Substitutions at the nanobody face that meets a TrpR-like protein

The target is the TrpR-like protein YerC/YecD from the Parcubacteria group, and the binder is a nanobody. Residues are counted straight along each chain.

Target sequence: MPRSKPQHMSLQERNKLLEEFWITLALLKNKNSIRNFLKDLLSETEAVMLARRLKIAELIHAGWSYDKIERKMHTSPATIASVHAWLDGGFGGYLESIMKLKEWKRERDRRGGADTKN
Starting nanobody, the first parent: QVQLQESGGGLVQPGGSLRLSCAASGRIGKIIEMSWFRQAPGKEREFVAVALSSGSRTFYADSVQGRFTVSRDDAKNTVYLQMNSLKPEDTAVYYCAIAVKDVSGGREKYWGQGTQVTVSA

Folding the sequences together gives this model.
Amino acid sequence: MPRSKPQHMSLQERNKLLEEFWITLALLKNKNSIRNFLKDLLSETEAVMLARRLKIAELIHAGWSYDKIERKMHTSPATIASVHAWLDGGFGGYLESIMKLKEWKRERDRRGGADTKN
Amino acid sequence: QVQLQESGGGLVQPGGSLRLSCAASGRIGKIIEMSWFRQAPGKEREFVAVALSSGSRTFYADSVQGRFTVSRDDAKNTVYLQMNSLKPEDTAVYYCAIAVKDVSGGREKYWGQGTQVTVSA
Repeated sequence: MPRSKPQHMSLQERNKLLEEFWITLALLKNKNSIRNFLKDLLSETEAVMLARRLKIAELIHAGWSYDKIERKMHTSPATIASVHAWLDGGFGGYLESIMKLKEWKRERDRRGGADTKN
Repeated sequence: QVQLQESGGGLVQPGGSLRLSCAASGRIGKIIEMSWFRQAPGKEREFVAVALSSGSRTFYADSVQGRFTVSRDDAKNTVYLQMNSLKPEDTAVYYCAIAVKDVSGGREKYWGQGTQVTVSA
């Protein structure tokens, strides 16, 4: 069978698919729903790769050297440099996510200090 | 939509120098990374160097640190790799890559076709 010429998805079709995907993520309102959806969608290897990139971005934002990040995350210098570039010049998604995670961690720690049972 | 044109590869003796160039053209958008990778026969492609969007920040693989210099000319959308003190283990096909915020607002990565660098007596 000759190689079929794929029908390229138009920009409009691609944007509609992506919009529904972004909306789906926004409609999932809690950690368990998001986890279950992403576990259905991604292999464990893929999910770990994504989680590793978020952690690398957090460590870069916290001022860690590349050497220290390499040792902690067991990741390539190319990966660290790429995450850094997109943290600095990307769409702002890393920074927003990091700041929200930082705030969540502060609230968790504050609760743990005030409440001995959680 | 984006084209990468590599040049500057060739045959050189150990201790010699080469300068690679890679010019990006077309509807590029905003270039975030300009980088070099290489692939020796029978090996996986490996990172060599990157010049980040600020232009002044660069990073190198340990194996080339101090011998190779990456630079970019943002006015020409061109990345360079100056390779000095070349060794036989630097023999590989060298690929440039750019990562961009494309004109449609997505994240895209483009690769060049590669240029052969051979270091032998």

Every structure and every outcome here is computed, so a change in binding is a prediction and not a measurement.

1. Problem: In the nanobody, Ile32Arg/Leu52Ala/Phe59Trp changes one residue in CDR1 and two in CDR2. What happens when a charge, a trimmed side chain and a larger aromatic ring arrive together? Solution: The trial is predicted to diminish binding greatly, and the parent stays. In the parent, Ile32 packs against the target's Ala85, Trp86 and Gly89, Leu52 against Ala85, and Phe59 against Tyr66 and Pro77. The model finds no placement it trusts for the variant, so its new contacts are unknown. Arg32 probably suits that mostly nonpolar patch poorly, but the three effects cannot be separated.

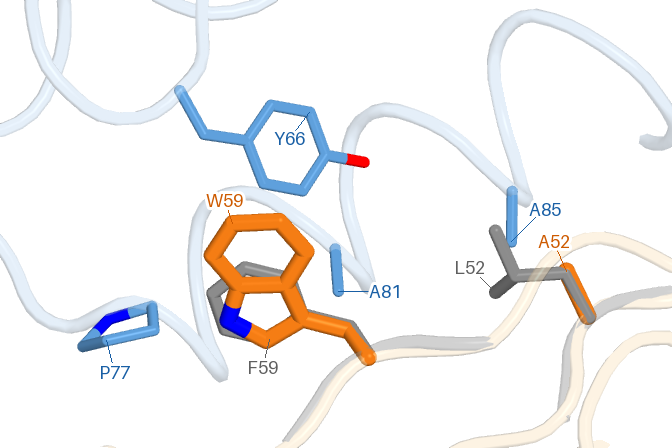
Close-up of Phe59Trp and Leu52Ala laid onto the parent's pose, with old side chains gray, new ones orange and the target's Tyr66, Pro77, Ala81 and Ala85 blue. Dashes in these pictures mark polar contacts in a single prediction; the text follows the consensus of the predictions, so the two can differ.

2. Problem: Glu33Gln/Leu52Phe/Arg57Phe removes a negative charge from CDR1 and a positive one from CDR2, and enlarges residue 52. Can the interface spare those charges? Solution: This combination underperforms in silico by a wide margin, and the parent is kept. Glu33 hydrogen-bonds to the target's Ser82 and Trp86, while Arg57 hydrogen-bonds to His84 and forms a salt bridge with Asp88. Phe57 can form no salt bridge, a likely part of the cost. With no reliable pose for the variant, the blame cannot be divided.

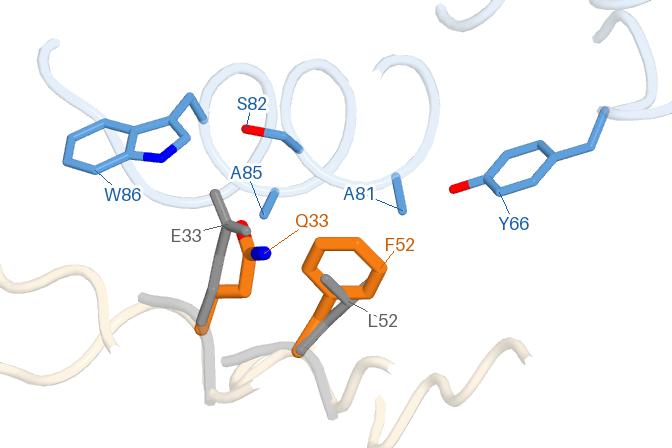
Close-up of Glu33Gln and Leu52Phe laid onto the parent's pose, with the target's Tyr66, Ala81, Ser82, Ala85 and Trp86.

3. Problem: Lys101Met/Gly105Leu/Arg107Ile makes CDR3 more hydrophobic at three places. Does a greasier loop hold the target better? Solution: No; it is computed to be strongly unfavorable, and the parent stands. Lys101 lies against the target's Trp86, Gly90 and Phe91 and hydrogen-bonds to the backbone of Gly90. Arg107 packs on Trp86, and Gly105 only grazes Phe91. Met101 cannot replace the charged group's hydrogen bond, which may contribute, but the variant has no dependable pose and the trial isolates no single cause.

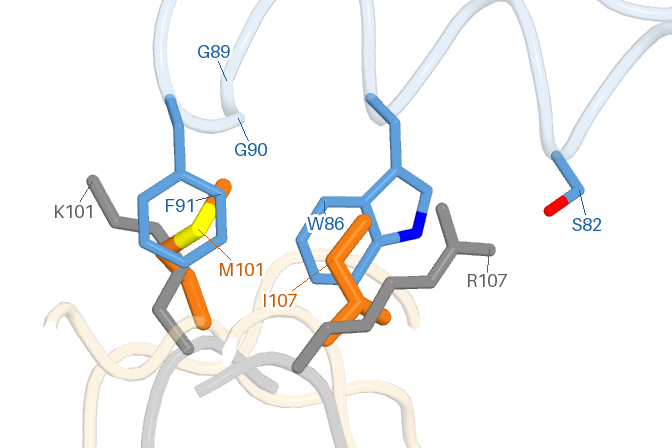
Close-up of Lys101Met and Arg107Ile laid onto the parent's pose, with the target's Ser82, Trp86, Gly89, Gly90 and Phe91.

4. Problem: Ile32Leu/Ala99Glu/Lys101Arg reshapes a CDR1 side chain, adds an acid to CDR3 and exchanges one positive residue for another. Is this gentler set tolerated? Solution: It outperforms the parent in silico, and all three substitutions are carried forward. Leu32 keeps the target's Trp86 and Gly89 but loses Ala85. Arg101 keeps Lys101's packing and hydrogen-bonds to the backbone of both Gly89 and Gly90, a plausible source of the gain. Glu99, like Ala99, makes only slight contact with Trp86. The trial credits the set, not any one member.

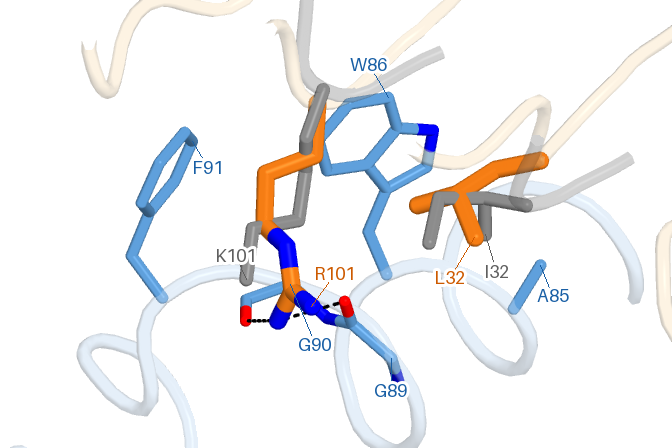
Close-up of Lys101Arg and Ile32Leu, with the target's Ala85, Trp86, Gly89, Gly90 and Phe91.

5. Problem: Leu52Ile/Val100Trp/Arg107Trp alters CDR2 slightly and puts two bulky indoles into CDR3. Is there room for them? Solution: The model suggests not: binding is predicted to be far weaker, and the parent remains. There, Leu52 now packs on the target's Ala81, Val100 lightly meets Trp86, and Arg107 packs on Trp86. Crowding by the two large rings is a reasonable suspicion. No trustworthy pose exists to confirm it.

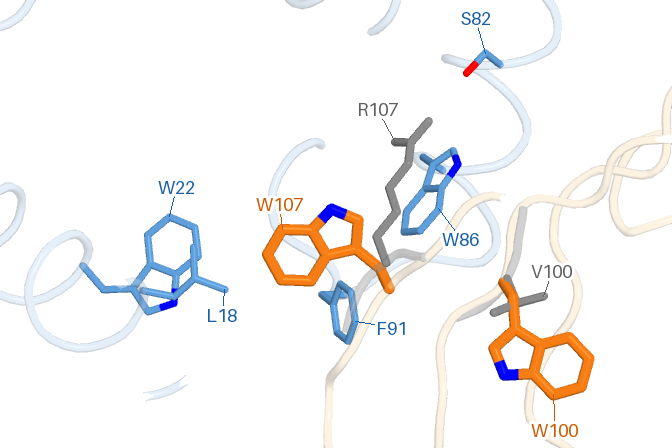
Close-up of Arg107Trp and Val100Trp, with the target's Leu18, Trp22, Ser82, Trp86 and Phe91.

6. Problem: Phe59Glu, alone, replaces an aromatic ring in CDR2 with a negative charge. Can an acid take the ring's place? Solution: It is computed to be highly unfavorable, and the parent keeps Phe59. That ring packs against the target's Tyr66, Pro77, Ala78 and Ala81, a largely nonpolar surface. A charged side chain probably pays to sit there without offering the same packing. The variant's own pose is too uncertain to read, but the loss belongs to this single substitution.

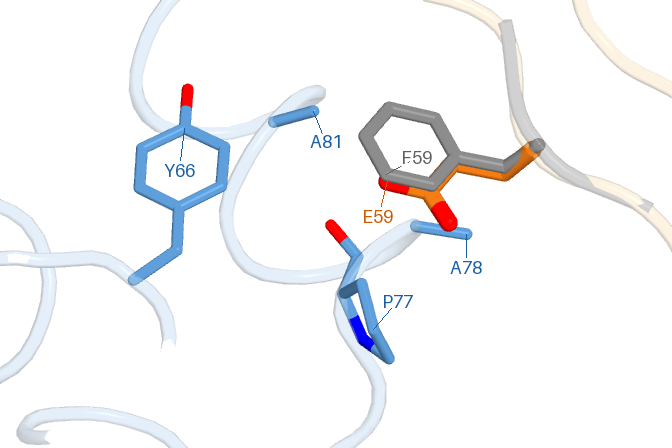
Close-up of Phe59Glu laid onto the parent's pose, with the target's Tyr66, Pro77, Ala78 and Ala81.

7. Problem: Leu32Pro/Leu52Arg/Ser53Asp brings a rigid residue into CDR1 and two charges into CDR2. Will the loops accept them? Solution: The trial is predicted to bind much more weakly, leaving the parent unchanged. Leu32 packs on the target's Trp86 and Gly89, Leu52 on Ala81, and Ser53 just brushes Ala85. Placing charges beside these alanines is a likely burden, though Pro32 could matter as much. The model settles on no clear arrangement for the variant.

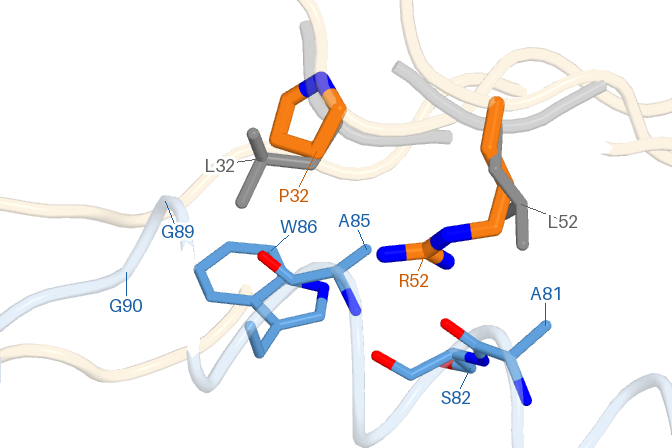
Close-up of Leu52Arg and Leu32Pro laid onto the parent's pose, with the target's Ala81, Ser82, Ala85, Trp86, Gly89 and Gly90.

8. Problem: Leu52Ala/Phe59His/Arg107Asn shortens two side chains and makes the CDR2 ring more polar. Can smaller, more polar groups keep hold? Solution: In silico they underperform badly, and the parent is retained. Leu52 packs on the target's Ala81, Phe59 on Tyr66, Pro77, Ala78 and Ala81, and Arg107 on Trp86. All three replacements offer less nonpolar surface, which may explain the drop. Their individual shares remain unknown, as does the variant's pose.

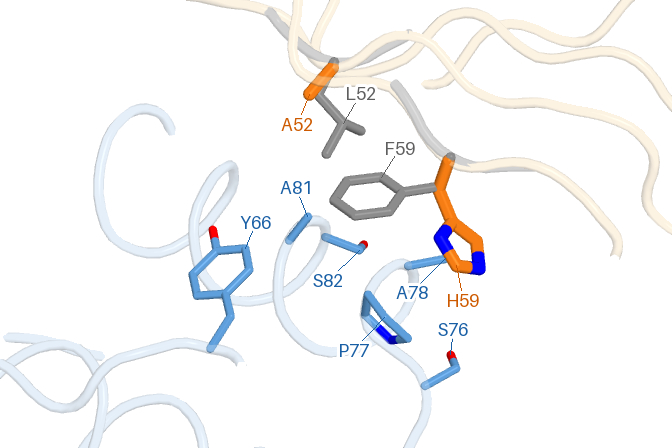
Close-up of Phe59His and Leu52Ala laid onto the parent's pose, with the target's Tyr66, Ser76, Pro77, Ala78, Ala81 and Ser82.

9. Problem: Leu32Arg puts a positive charge in CDR1 with nothing else changed. Does arginine suit this position by itself? Solution: It is predicted to diminish binding severely, so Leu32 stays in the parent. Leu32 packs on the target's Trp86 and Gly89. Arginine's charge likely fits this contact poorly, and here no companion substitution shares the blame. The variant gives no pose firm enough to show where Arg32 goes.

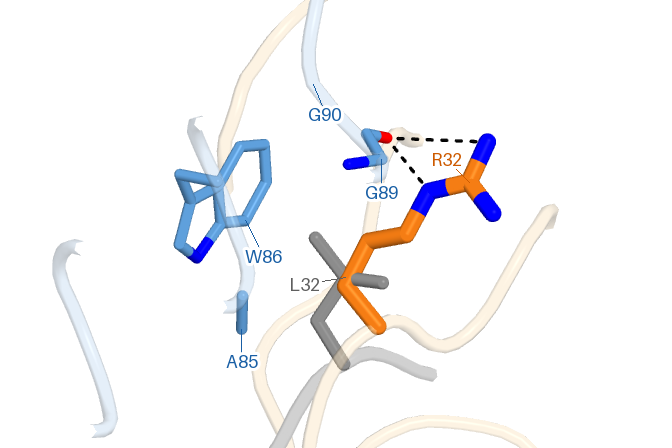
Close-up of Leu32Arg, with the target's Ala85, Trp86, Gly89 and Gly90.

10. Problem: Leu32Lys/Glu99Met/Glu108Trp adds a positive charge to CDR1 and removes two negative ones from CDR3. How does the interface take this shift in charge? Solution: Very poorly: the trial is computed to be far less favorable, and the parent holds. Besides Leu32's packing on the target's Trp86 and Gly89, the parent has a salt bridge from Glu108 to Arg14; Glu99 merely touches Trp86. Trp108 cannot form that salt bridge, one possible cost among several. The variant's contacts cannot be read with confidence.

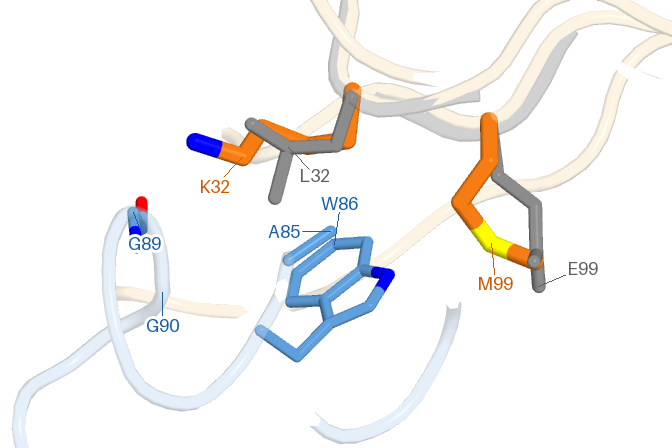
Close-up of Leu32Lys and Glu99Met laid onto the parent's pose, with the target's Ala85, Trp86, Gly89 and Gly90.

11. Problem: Glu33Leu exchanges a CDR1 acid for a hydrophobic side chain. Is it worth giving up hydrogen bonds for packing? Solution: Here, yes: it is predicted to boost binding greatly, and Leu33 joins the parent. Glu33's hydrogen bonds to the target's Ser82 and Trp86 disappear, while Leu33 packs on Ala81, Ser82 and Ala85. Nonpolar contact with the alanines probably outweighs the lost polar ones. Nearby, Leu32 gains Ala85, Phe37 gains Ala78 and Phe47 gains Pro77, though Phe59 gives up Ala81.

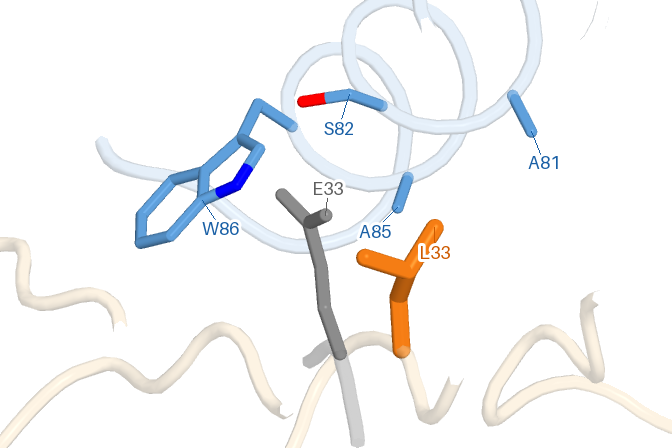
Close-up of Glu33Leu, with the target's Ala81, Ser82, Ala85 and Trp86.

12. Problem: Arg57Asn/Arg101Ile/Ser104Tyr removes two positive charges, from CDR2 and CDR3, and adds an aromatic ring to CDR3. Can packing make up for lost polar contacts? Solution: The set is predicted to bind more tightly, and all three substitutions enter the parent. Arg57's hydrogen bond to the target's His84 and salt bridge with Asp88 are gone, and Asn57 only skims His84. Ile101 keeps the packing on Trp86, Gly90 and Phe91 without the hydrogen bond to Gly90's backbone. Tyr104 newly packs on Leu11, a likely contribution, but no member is tested alone. Lys30 also gains a hydrogen bond to Gly89's backbone, while Leu52 leaves Ala81.

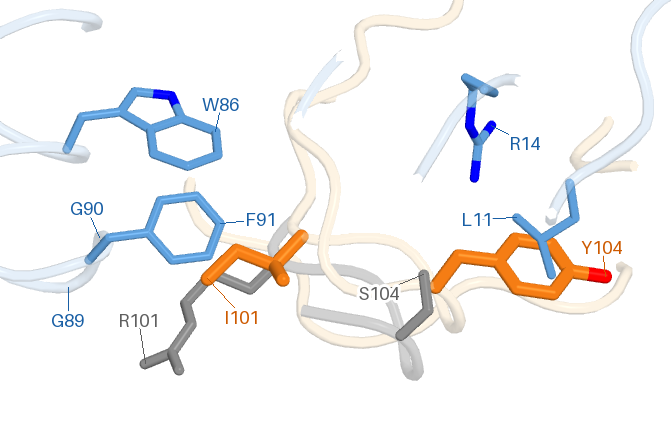
Close-up of Arg101Ile and Ser104Tyr, with the target's Leu11, Arg14, Trp86, Gly89, Gly90 and Phe91.

13. Problem: Glu99Ile/Gly105Phe/Arg107Glu removes one CDR3 acid, creates another and adds a ring. Can the charges be rearranged this way? Solution: It is computed to be markedly unfavorable, and the parent is unchanged. There, Glu99 hydrogen-bonds to the target's Ser82 and Trp86, and Arg107 hydrogen-bonds to Ser82; both pack on Trp86. Ile99 cannot supply side-chain hydrogen bonds, which may hurt. Gly105 has only a faint contact with Phe91, and the variant's pose is unresolved.

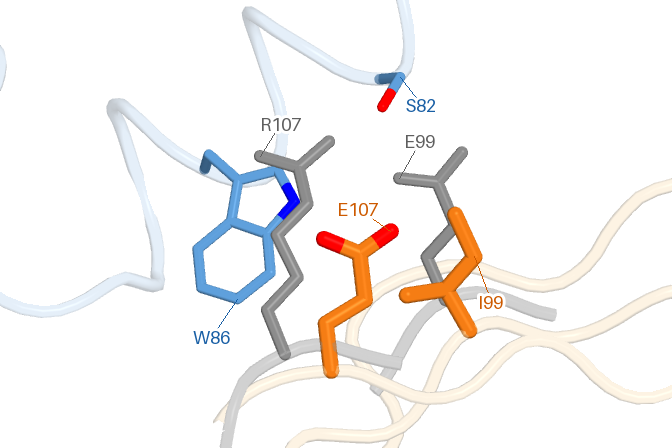
Close-up of Arg107Glu and Glu99Ile, with the target's Ser82 and Trp86.

14. Problem: Phe59Tyr keeps the CDR2 ring and adds a hydroxyl. Does the extra polar group matter? Solution: Hardly: predicted binding is essentially unchanged, and the parent keeps Phe59. Both residues pack on the target's Tyr66. Retaining the aromatic ring seems to be enough, and the hydroxyl brings no new listed contact.

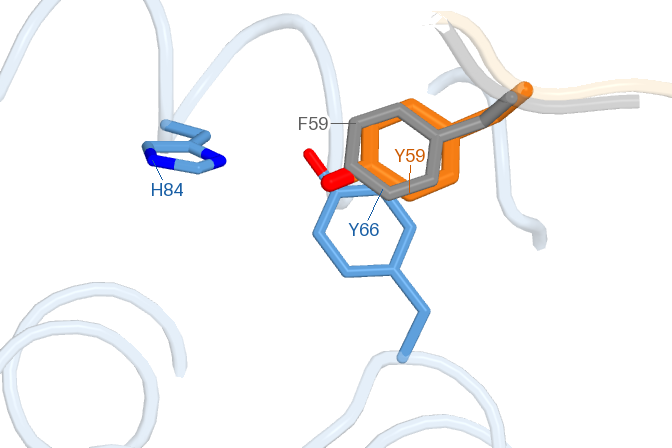
Close-up of Phe59Tyr, with the target's Tyr66 and His84.

15. Problem: Leu52Asp/Gly105Leu/Arg107Val puts an acid in CDR2 and takes a positive charge out of CDR3. Does the interface adapt? Solution: It is predicted to bind far more weakly, and the parent stays. Leu52 now packs on the target's His84 and Ala85; Arg107 packs on Trp86 and hydrogen-bonds to Ser82. Val107 cannot make that side-chain hydrogen bond, a plausible part of the loss. Gly105 barely reaches Phe91, and no variant pose is secure enough to apportion the effect.

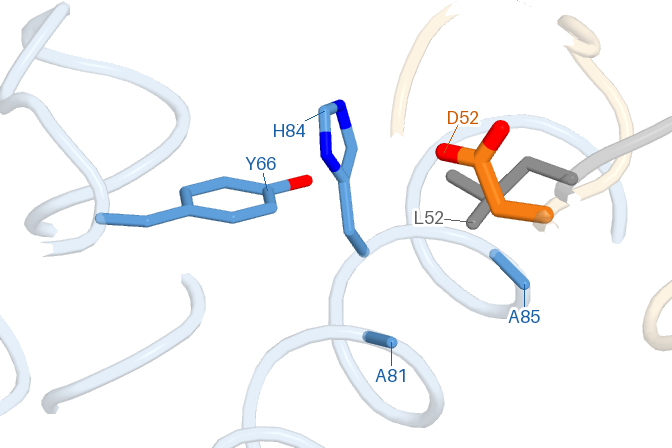
Close-up of Leu52Asp, with the target's Tyr66, Ala81, His84 and Ala85.

16. Problem: Leu33Trp/Leu52Phe/Arg107Leu enlarges two hydrophobic residues and makes a third position hydrophobic. If leucine serves at 33, does still more bulk serve better? Solution: Not in this company: the trial underperforms heavily in silico, and the parent is kept. Leu33 packs on the target's Ala85, Leu52 on His84 and Ala85, and Arg107 on Trp86 with a hydrogen bond to Ser82. The added size may overfill the space, but losing Arg107 confounds the test, and the pose is unclear.

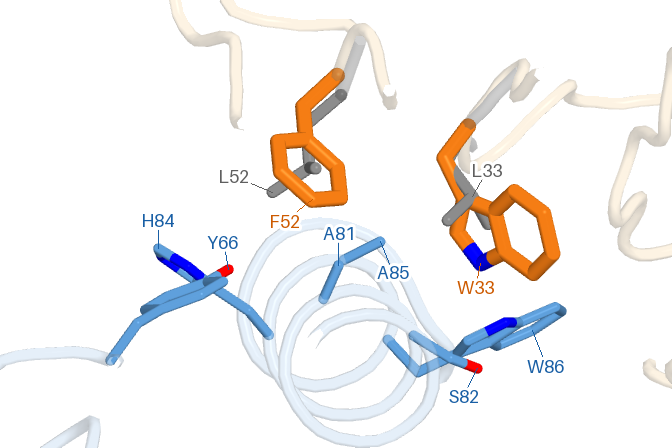
Close-up of Leu52Phe and Leu33Trp laid onto the parent's pose, with the target's Tyr66, Ala81, Ser82, His84, Ala85 and Trp86.

17. Problem: Tyr104Phe removes a hydroxyl from CDR3 and leaves the ring. Is the hydroxyl needed? Solution: Apparently not, since binding is predicted to stay about level; the parent retains Tyr104. Either ring packs on the target's Leu11. The shared aromatic surface is the likely reason the two are so alike.

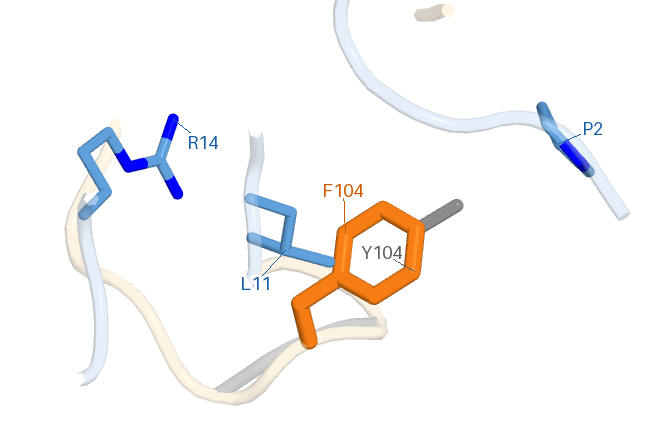
Close-up of Tyr104Phe, with the target's Pro2, Leu11 and Arg14.

18. Problem: Lys30Arg/Glu99Ile/Val100Thr keeps a positive charge in CDR1 but changes polarity at two CDR3 positions. Is the conserved charge enough? Solution: No; the trial is computed to be deeply unfavorable, and the parent remains. Lys30 hydrogen-bonds to the backbone of the target's Gly89, Glu99 hydrogen-bonds to Ser82 and Trp86, and Val100 lightly touches Trp86. Losing the acid at 99 is a reasonable suspect, but the trial does not isolate it, and the variant has no settled pose.

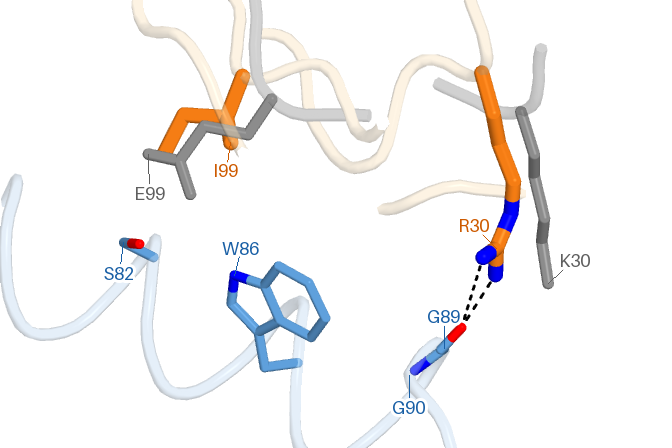
Close-up of Glu99Ile and Lys30Arg, with the target's Ser82, Trp86, Gly89 and Gly90.

19. Problem: Leu32Tyr gives CDR1 a larger, aromatic side chain with a hydroxyl. Do more contacts mean better binding? Solution: Not here: it is predicted to diminish binding sharply, and Leu32 stays. Yet Tyr32 keeps the target's Ala85, Trp86 and Gly89, adds Gly90 and hydrogen-bonds to Gly89's backbone. Leu33 also gains Ser82. Against this, Lys30 loses its hydrogen bond to Gly89's backbone and Ile101 loses Gly90. These exchanges do not clearly explain so large a drop.

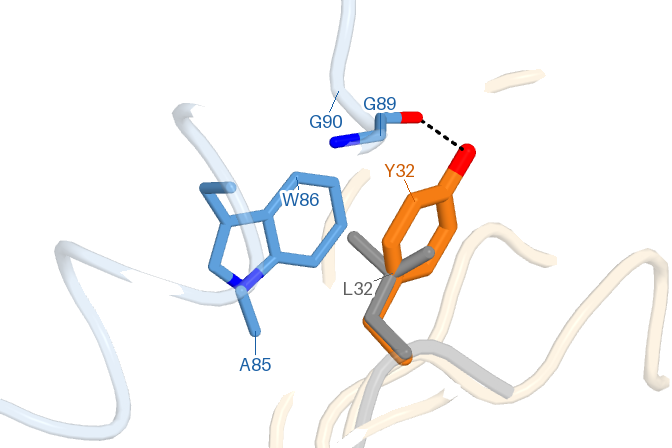
Close-up of Leu32Tyr, with the target's Ala85, Trp86, Gly89 and Gly90.

The best design overall is the parent formed in trial 12, predicted to bind far better than the starting nanobody. It carries Ile32Leu, Glu33Leu, Arg57Asn, Ala99Glu, Lys101Ile and Ser104Tyr.

Final nanobody: QVQLQESGGGLVQPGGSLRLSCAASGRIGKILLMSWFRQAPGKEREFVAVALSSGSNTFYADSVQGRFTVSRDDAKNTVYLQMNSLKPEDTAVYYCAIEVIDVYGGREKYWGQGTQVTVSA

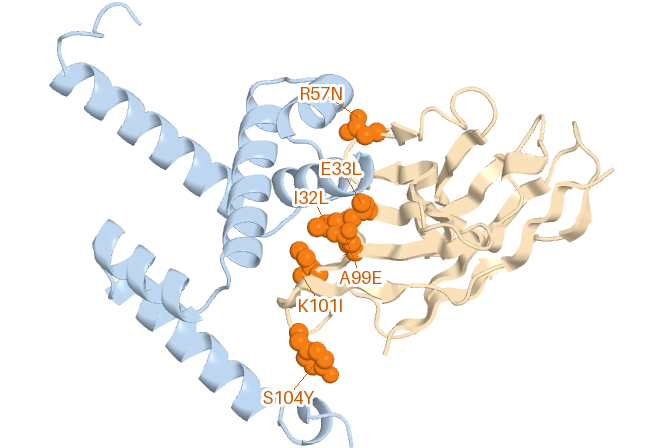
The whole final complex, with the target pale blue, the nanobody pale orange and the side chains that differ from the start as orange spheres.

What does this target want from a binder? The predictions favor a mainly nonpolar center with a few well-placed polar contacts. At nanobody positions 32 and 33, leucine suits the surface around the target's Ala85; arginine or tyrosine at 32 is costly even alone. Position 59 favors an aromatic ring, Phe or Tyr, against Tyr66, and an acid there should be avoided. At 104, Tyr and Phe serve equally well against Leu11.

Other lessons are less certain because substitutions came together. Leu52 is best left alone: every trial that changes it fares far worse, though never by itself. The same holds for Arg107, which contacts Ser82 and Trp86. Glu99 appears worth keeping for its hydrogen bonds to those same two residues. Position 101 accepts Arg or Ile within successful sets, so packing on Trp86, Gly90 and Phe91 may matter more there than charge. Arg57's salt bridge with Asp88 seems dispensable, at least when Asn57 arrives with Ile101 and Tyr104.